# An antibody Fv against a PadR family transcriptional regulator

A phenylalanine on a helix is the landmark of this site on the target, a PadR family transcriptional regulator. The site extends from that helical surface to loops rich in aspartate.

Target sequence: MDDLTGLQRDLLFAVAGQDDPHYLAIKQDLQAYYEKAIYNGHDREFRTRRLFPNLDTLIEKELVERERRGQDMDRYHVTDEGYRVIDERHAWERERVDR

Starting Fv: VH: DVQLQESGPSLVKPSQTLSLTCSVTGDSITFSKSSWIRKFPGNRLEYMGYVYYNGHDNYNPSLKSRISITRDTSKNQYYLDLNSVTTEDTATYYCANSRSKYWGQGTLVTVSA VL: DIVLTQSPATLSVTPGNSVSLSCRASQSVLDDLHWYQQKSHESPRLLIKAASTRLSGIPSRFSGSGSGTDFTLSINSVETEDFGMYFCQQSFGGQYTFGGGTKLEIK

Here is the predicted structure of the unmutated complex.
């Protein structure tokens, strides 16, 4: 029905694909991704303005952890549960698309 | 134990395409950055670019018209194609992933007539 | 491009003494500054990530400090296996760049 975690999924992958990124690195990665994706300008801007509430949600769900380093240098990493969620999604996609 | 290994020709003629393969064992490349880095004579390192699962890619602007990095996740391999090479492309080529934590051994490619 | 300027270009040291290697960025990279070691005929080896985080297996005599534009790699009591090239690399901008390197050599 829905990609209930569209932005949350994208955010989880952005953290997983980088080495303990800070929020600017996460934001830049997603901005580059959304520039390549087919979204209208409104949807693209809306998604990027909602990054941090959705990052907080991933932390509340224990899929991402925050390492306090001070100010805007805090680092984020995916938890074991977060990787389990990624692997389940990856296994589902692999079954449908032979790559 | 993650290992990367480059393979491909050690000699390429000017104007040809330099094609290299990075074979990865011990981890899946699916959610890692797939990077290529080269070291010129004189110890200068250049980050060539990377691609990642979410469609994010980043190529060095000086190479953007000539470079392509592609992946085959079923073989756990990724590839560098550098078109229209010149003698200035002579370098040791490294593949690297996971934030450049893991590097291959490097392969010297000489571009010479 | 963010330019990383490493100094000195060459640093001669007697084993047992301590040294500091400098890397200066042309604009702030926060703490997205990483240090690599490359010995002759070897691949680069990541020592320090995110300015100050030493990787597992890296001897405690290596430490990193700094943020923004000025960064330092310190080696306390240099050992003979430490000689070689040292590079800084930034991952803050959309274009990752390396410094020109510092050669650490025996005095």
């Amino acid at each position: 029905m829905d990609d209930l975690t569209g932005l949350q999924r994208d955010l989880l992958f952005a953290v997983a694909g980088q080495d303990d990124p800070h929020y600017l690195a996460i934001k830049q990665d997603l901005q580059a991704y959304y520039e390549k994706a087919i979204y209208n300008g409104h949807d693209r801007e809306f998604r990027t303005r909602r990054l941090f509430p959705n990052l907080d949600t991933l932390i509340e769900k224990e899929l991402v952890e925050r390492e306090r380093r001070g100010q805007d240098m805090d680092r984020y990493h995916v938890t074991d549960e977060g990787y389990r969620v990624i692997d389940e999604r990856h296994a589902w996609e692999r079954e449908r698309v032979d790559r | 134990d993650v290992q990367l290994q480059e393979s491909g020709p050690s000699l390429v003629k000017p104007s040809q395409t330099l094609s290299l393969t990075c074979s990865v064992t011990g981890d899946s490349i699916t959610f890692s950055k797939s990077s290529w880095i080269r070291k010129f004579p004189g110890n200068r390192l250049e980050y060539m670019g990377y691609v990642y699962y979410n469609g994010h890619d980043n190529y060095n602007p000086s190479l953007k018209s000539r470079i392509s990095i592609t992946r085959d996740t079923s073989k756990n391999q990724y590839y560098l194609d550098l078109n229209s090479v010149t003698t200035e492309d002579t370098a040791t080529y490294y593949c690297a992933n996971s934030r450049s934590k893991y590097w291959g051994q490097g392969t010297l490619v000489t571009v010479s007539a | 491009d963010i330019v990383l300027t490493q100094s000195p270009a060459t640093l001669s040291v007697t084993p047992g003494n301590s040294v500091s290697l400098s890397c200066r960025a042309s604009q702030s990279v926060l703490d997205d500054l990483h240090w690599y070691q490359q010995k002759s005929h070897e691949s680069p080896r990541l020592l320090i990530k995110a300015a100050s985080t030493r990787l597992s297996g890296i001897p405690s005599r290596f430490s990193g400090s700094g943020s923004g534009t000025d960064f330092t790699l310190s080696i306390n009591s240099v050992e003979t296996e430490d000689f070689g090239m040292y590079f800084c690399q930034q991952s803050f901008g959309g274009q990752y760049t390396f410094g020109g390197g510092t050669k650490l050599e025996i005095k």

Every structure and outcome here is computed, and none has been checked by experiment. Binder residues are marked HC (heavy chain) or LC (light chain), and unmarked residues belong to the target. Numbering is sequential along each chain.

At the start, HC F31 and HC Y53 rest against F13, while the light chain meets D19, D20, H22, R69 and R75. Each trial is compared with the reference, the best design so far.

## Trial 1: LC 31, 49 and 92

The LC mutations D to E at position 31, K to I at position 49 and F to Y at position 92 are together expected to hurt. In the reference, LC D31 forms salt bridges with R69 and R75, LC K49 pairs with D19 and D20, and LC F92 lies against H22 and L24. The variant cannot be placed reliably, so its contacts are unknown. Isoleucine cannot replace the lysine's charge, but no single mutation can be blamed. None is kept.

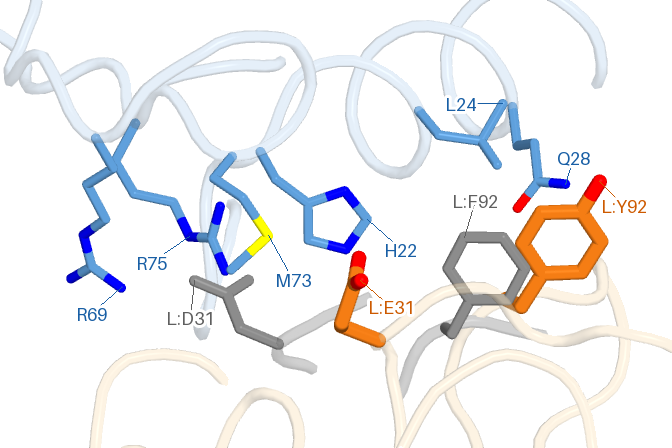
LC D to E at position 31 and F to Y at position 92 are shown with H22, L24, R69 and R75, with old side chains gray, new ones orange and target residues blue. Here and below, any dashes link polar atoms that lie close in one sampled model; the description keeps to bonds found in a majority of the models.

## Trial 2: HC 52 and 54, LC 91

With HC Y to N at position 52, HC N to F at position 54 and LC S to M at position 91, the design is predicted to bind better and becomes the reference. In CDR-H2, HC N54 touches only Y33, whereas the phenylalanine also reaches D10, A14 and L30, a largely nonpolar helical patch. HC N52 gives up the tyrosine's hydrogen bond to the F13 backbone and only grazes D29. LC 91 has no lasting contact before or after. The added packing is conspicuous, but this trial does not isolate its effect.

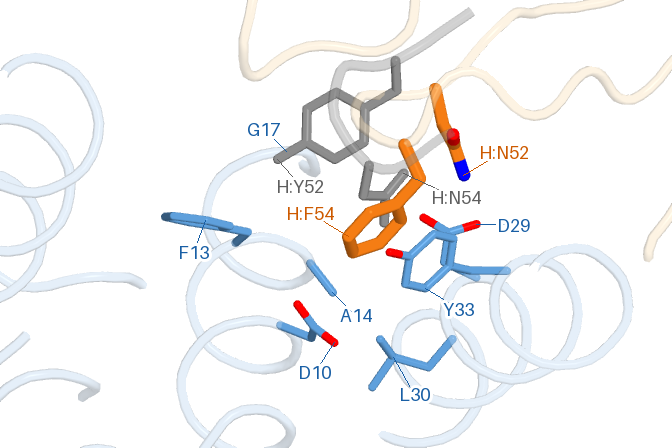
HC N to F at position 54 and Y to N at position 52 appear with F13, A14, D29, L30 and Y33.

## Trial 3: LC 52

LC S to T at position 52 scores level with the reference and is not kept. The threonine hydrogen-bonds to R69, where the serine by now has no stable contact. Elsewhere, HC H56 loses Y33 and K36, and LC L30 loses M73, which may offset the gain.

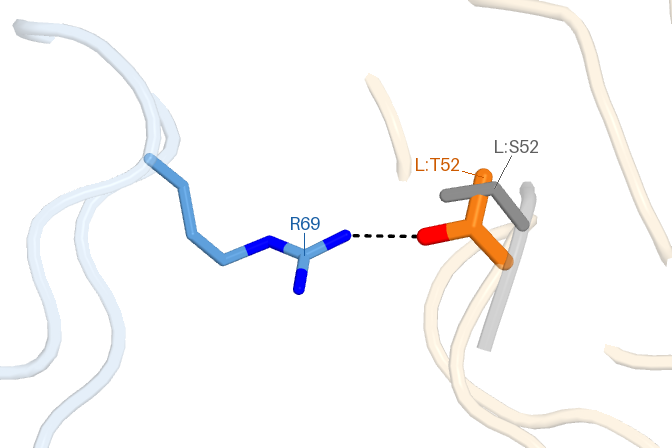
LC S to T at position 52 is shown with R69.

## Trial 4: HC 101

HC K to W at position 101 leaves predicted binding about the same. Unlike the lysine, the tryptophan lies against D19 and hydrogen-bonds to it. However, HC R99 stops packing on D19 and leaves the like-charged R75, and HC H56 loses Y33. Contacts seem to be traded rather than added, and the lysine stays.

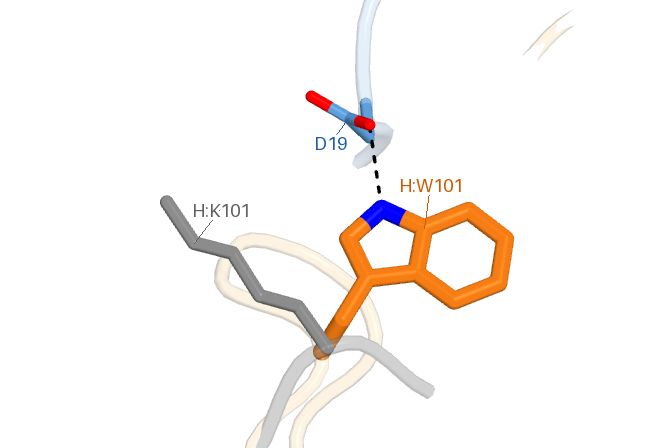
HC K to W at position 101 is shown with D19, the old binder laid onto the new pose.

## Trial 5: HC 32

HC S to D at position 32 is expected neither to help nor to hurt. Both side chains merely brush G17, so the new charge has no evident partner. The serine remains.

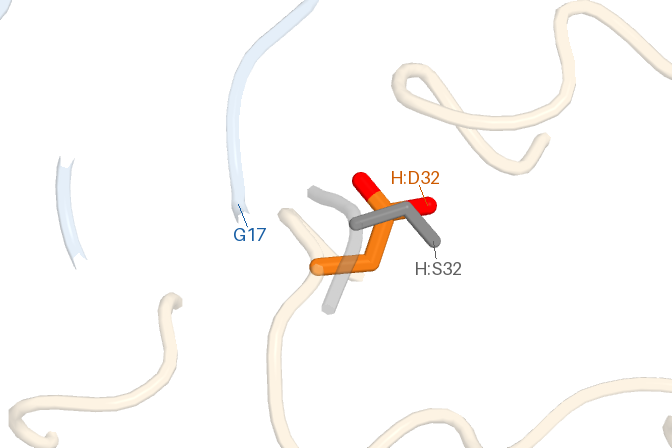
HC S to D at position 32 is shown with G17.

## Trial 6: LC 32

LC D to Y at position 32 scores above the reference and is carried forward. In CDR-L1, the aspartate hydrogen-bonds to H22 and pairs with R75. The tyrosine rests against both and hydrogen-bonds to the D72 backbone.

The pose shifts as well. LC H34 gains a hydrogen bond to D20, HC H56 bonds to the A32 backbone, and HC R99 moves clear of R75, while LC K49 loses its salt bridges to D19 and D20. The benefit may come from this wider rearrangement.

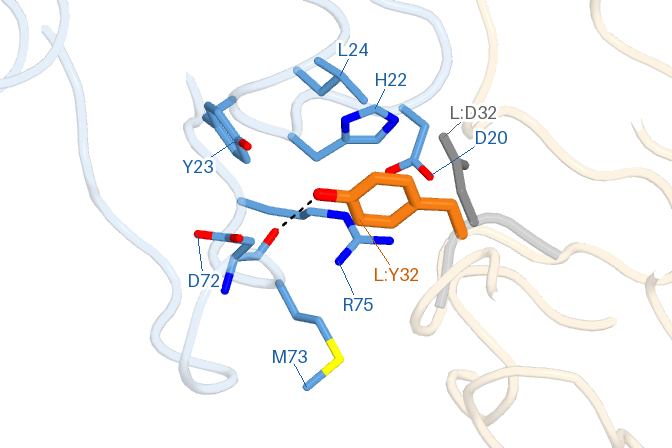
LC D to Y at position 32 appears with D20, H22, D72 and R75.

## Trial 7: LC 32, 94 and 96

The LC mutations Y to R at position 32, G to L at position 94 and Y to F at position 96 roughly tie with the reference. In a shifted pose, LC R32 pairs with D20 but sits near the positive R75. LC L94 settles against Q28, and LC F96 lacks the tyrosine's faint touch on D19. Hydrogen bonds from LC H34 to D20 and from the LC M91 backbone to H22 disappear. Gains and losses plausibly cancel, and the reference stands.

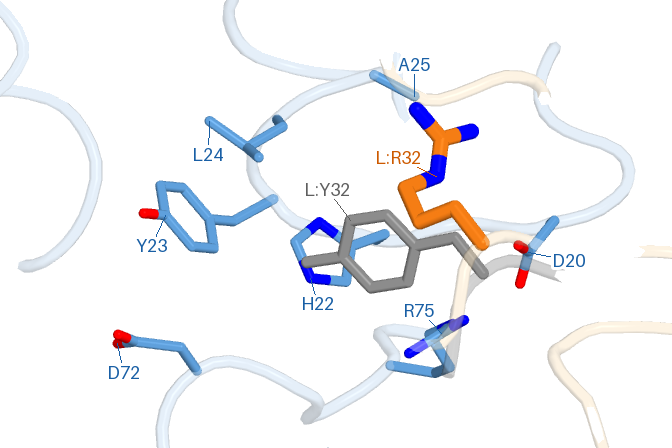
LC Y to R at position 32 is shown with D20, H22, A25 and R75.

## Trial 8: LC 32

LC Y to S at position 32 is expected to help, and it enters the reference. The serine exchanges the ring's contacts with H22, D72 and R75 for a hydrogen bond to D20. LC Y96 now lies against D19 and hydrogen-bonds to it, although HC H56 loses its bond to A32. A small hydroxyl side chain may let the light chain fit this acidic loop more closely.

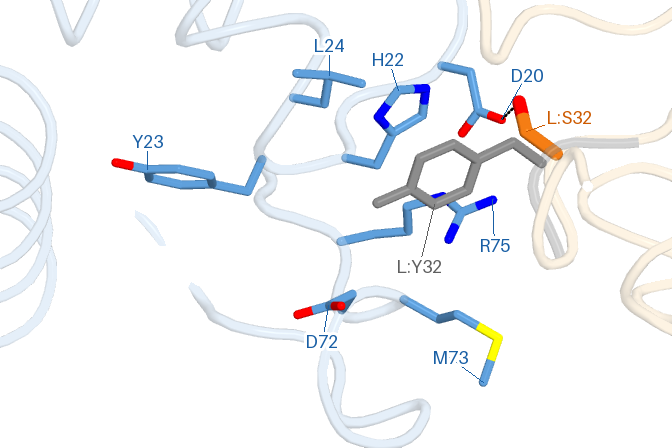
LC Y to S at position 32 appears with D20, H22, D72 and R75.

## Trial 9: HC 54

HC F to Y at position 54 makes no clear difference to predicted binding. The tyrosine keeps Y33 but loses D10, A14 and L30, which suggests that the broader packing contributes little. Phenylalanine is retained.

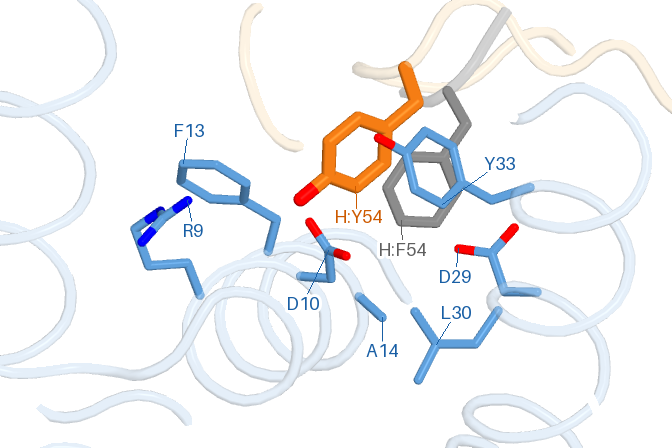
HC F to Y at position 54 is shown with D10, A14, L30 and Y33.

## Trial 10: HC 52 and 54, LC 32

A design with HC N to T at position 52, HC F to R at position 54 and LC S to Q at position 32 is predicted to bind far worse and is dropped. No dependable pose emerges. HC N52 has little contact to lose. Arginine may suit the patch around A14 and L30 poorly, and glutamine may be too long to reproduce the serine's bond to D20, but these possibilities cannot be separated.

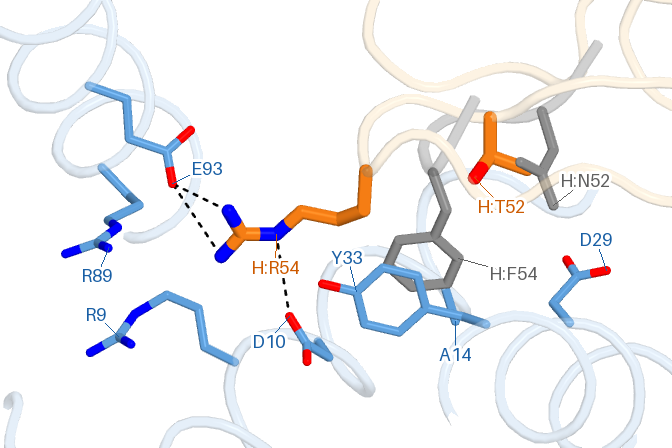
HC F to R at position 54 and N to T at position 52 appear with D10, A14, D29 and Y33.

## Trial 11: HC 54, LC 32 and 92

Together, HC F to W at position 54, LC S to R at position 32 and LC F to D at position 92 score on a par with the reference. The tryptophan covers the same helical patch and adds D29. LC R32 touches H22 in place of bonding to D20, LC D92 lets go of L24, and HC H56 loses A32. The larger ring may compensate, or these losses may matter little. Nothing is carried forward.

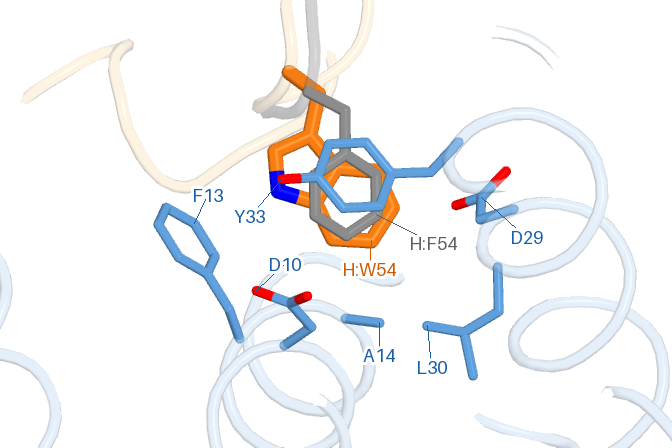
HC F to W at position 54 is shown with D10, A14, D29, L30 and Y33.

## Trial 12: HC 54

HC F to N at position 54, a return to the starting residue, is predicted to bind about as well as the reference. The asparagine touches only Y33. HC K33 swaps its hydrogen bond to Q18 for packing, and HC R99 reaches Y83. Phenylalanine stays, but it is dispensable in this background, which cautions against crediting it for trial 2.

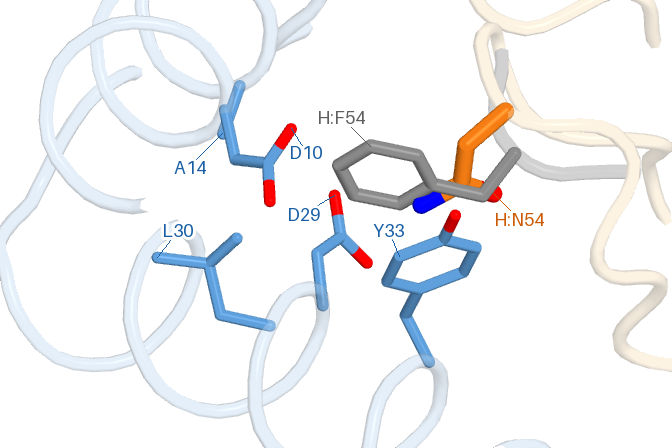
HC F to N at position 54 appears with D10, A14, L30 and Y33.

## Trial 13: HC 98, LC 30

HC S to L at position 98 and LC L to D at position 30 jointly score above the reference, and both are adopted. In CDR-H3, the serine only skims G17, Q18 and D19, whereas the leucine sits against D19. LC D30 preserves contact with D72 and M73 and adds a hydrogen bond to the M73 backbone. LC D31 moves from M73 to D72, leaving both LC aspartates near that negative charge. The new packing and bond may outweigh the repulsion, though neither mutation is tested alone.

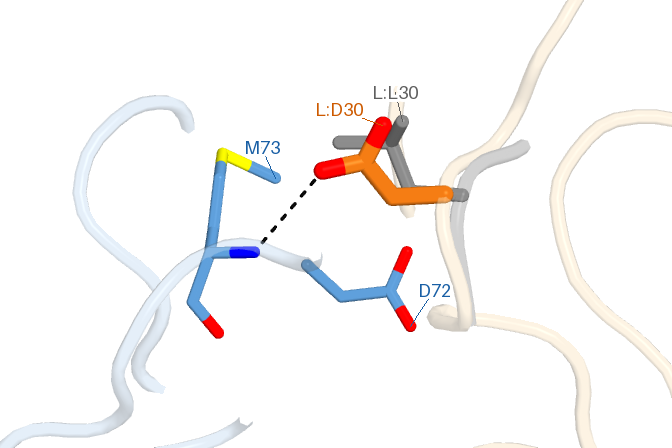
LC L to D at position 30 is shown with D72 and M73.

## Trial 14: HC 99, LC 32

HC R to G at position 99 with LC S to N at position 32 is expected to hurt greatly, and neither is kept. In the reference, HC R99 hydrogen-bonds to the A16 backbone, lies along Q18 and D19, and bonds to D19 through its own backbone, while LC S32 bonds to D20. The variant has no trustworthy pose. Disturbing both chains' hold on the same loop is a plausible cause.

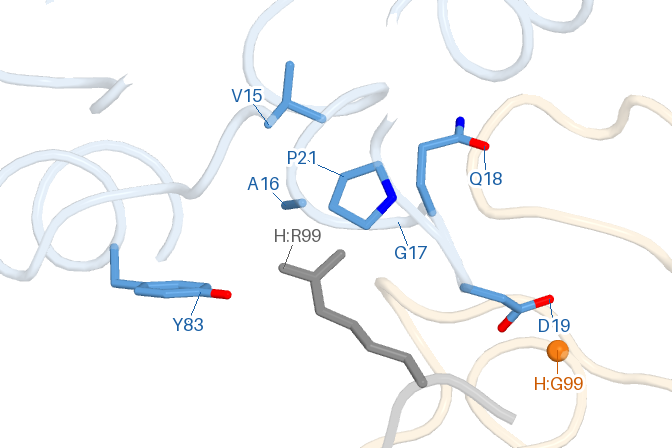
HC R to G at position 99 is shown with A16, Q18 and D19, the variant laid onto the earlier design's pose.

## Trial 15: HC 97, LC 32 and 96

The combination of HC N to K at position 97, LC S to T at position 32 and LC Y to N at position 96 scores far below the reference and is set aside. LC T32 loses the bond to D20 and just grazes R75, LC N96 loses D19, and LC D30 loses D72 and its bond to M73. HC 97 has no stable contact in either form. The loss around D19 and D20 may explain the result, though an indirect effect of the lysine is possible.

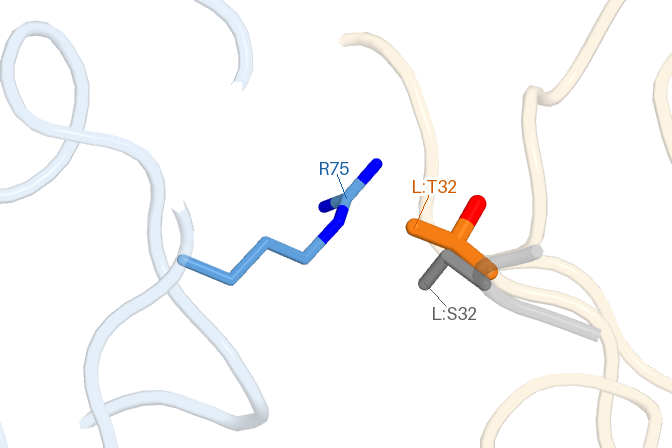
LC S to T at position 32 is shown with R75, the old binder laid onto the new pose.

## The resulting design

The best design is that of trial 13, which is predicted to bind far better than the start and has a confidently modelled interface. It carries HC N52, F54 and L98, and LC D30, S32 and M91.

Final Fv: VH: DVQLQESGPSLVKPSQTLSLTCSVTGDSITFSKSSWIRKFPGNRLEYMGYVNYFGHDNYNPSLKSRISITRDTSKNQYYLDLNSVTTEDTATYYCANLRSKYWGQGTLVTVSA VL: DIVLTQSPATLSVTPGNSVSLSCRASQSVDDSLHWYQQKSHESPRLLIKAASTRLSGIPSRFSGSGSGTDFTLSINSVETEDFGMYFCQQMFGGQYTFGGGTKLEIK

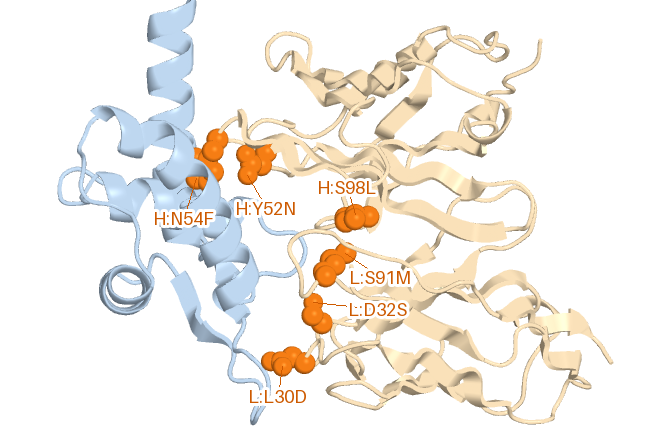
The final complex shows the target in pale blue and the binder in pale orange, with side chains that differ from the start as orange spheres.

## What this target wants

The predictions favor a binder that holds the loop at D19 and D20 with both chains. Hydrogen-bond donors suit it: LC S32 and LC H34 meet D20, while LC Y96 and the HC R99 backbone meet D19. HC L98 and LC M91 add nonpolar packing. The clearest evidence is at LC 32, where single mutations put serine above tyrosine and tyrosine above aspartate.

On the helices, aromatic HC F31 and HC Y53 cover F13, and HC K33 and HC Y50 offer polar partners to D29, although none of these is varied. HC 54 accepts phenylalanine, tyrosine or asparagine about equally. In CDR-L1, the favored design is acidic, with LC D31 pairing with R69 and R75 and LC D30 bonding to the M73 backbone.

The predictions disfavor combinations that replace LC S32 while also removing HC R99 or LC Y96, or while placing arginine at HC 54, although individual blame remains unresolved. They also give no clear reward for a new hydrogen bond at LC 52 or HC 101 that comes with contacts lost elsewhere.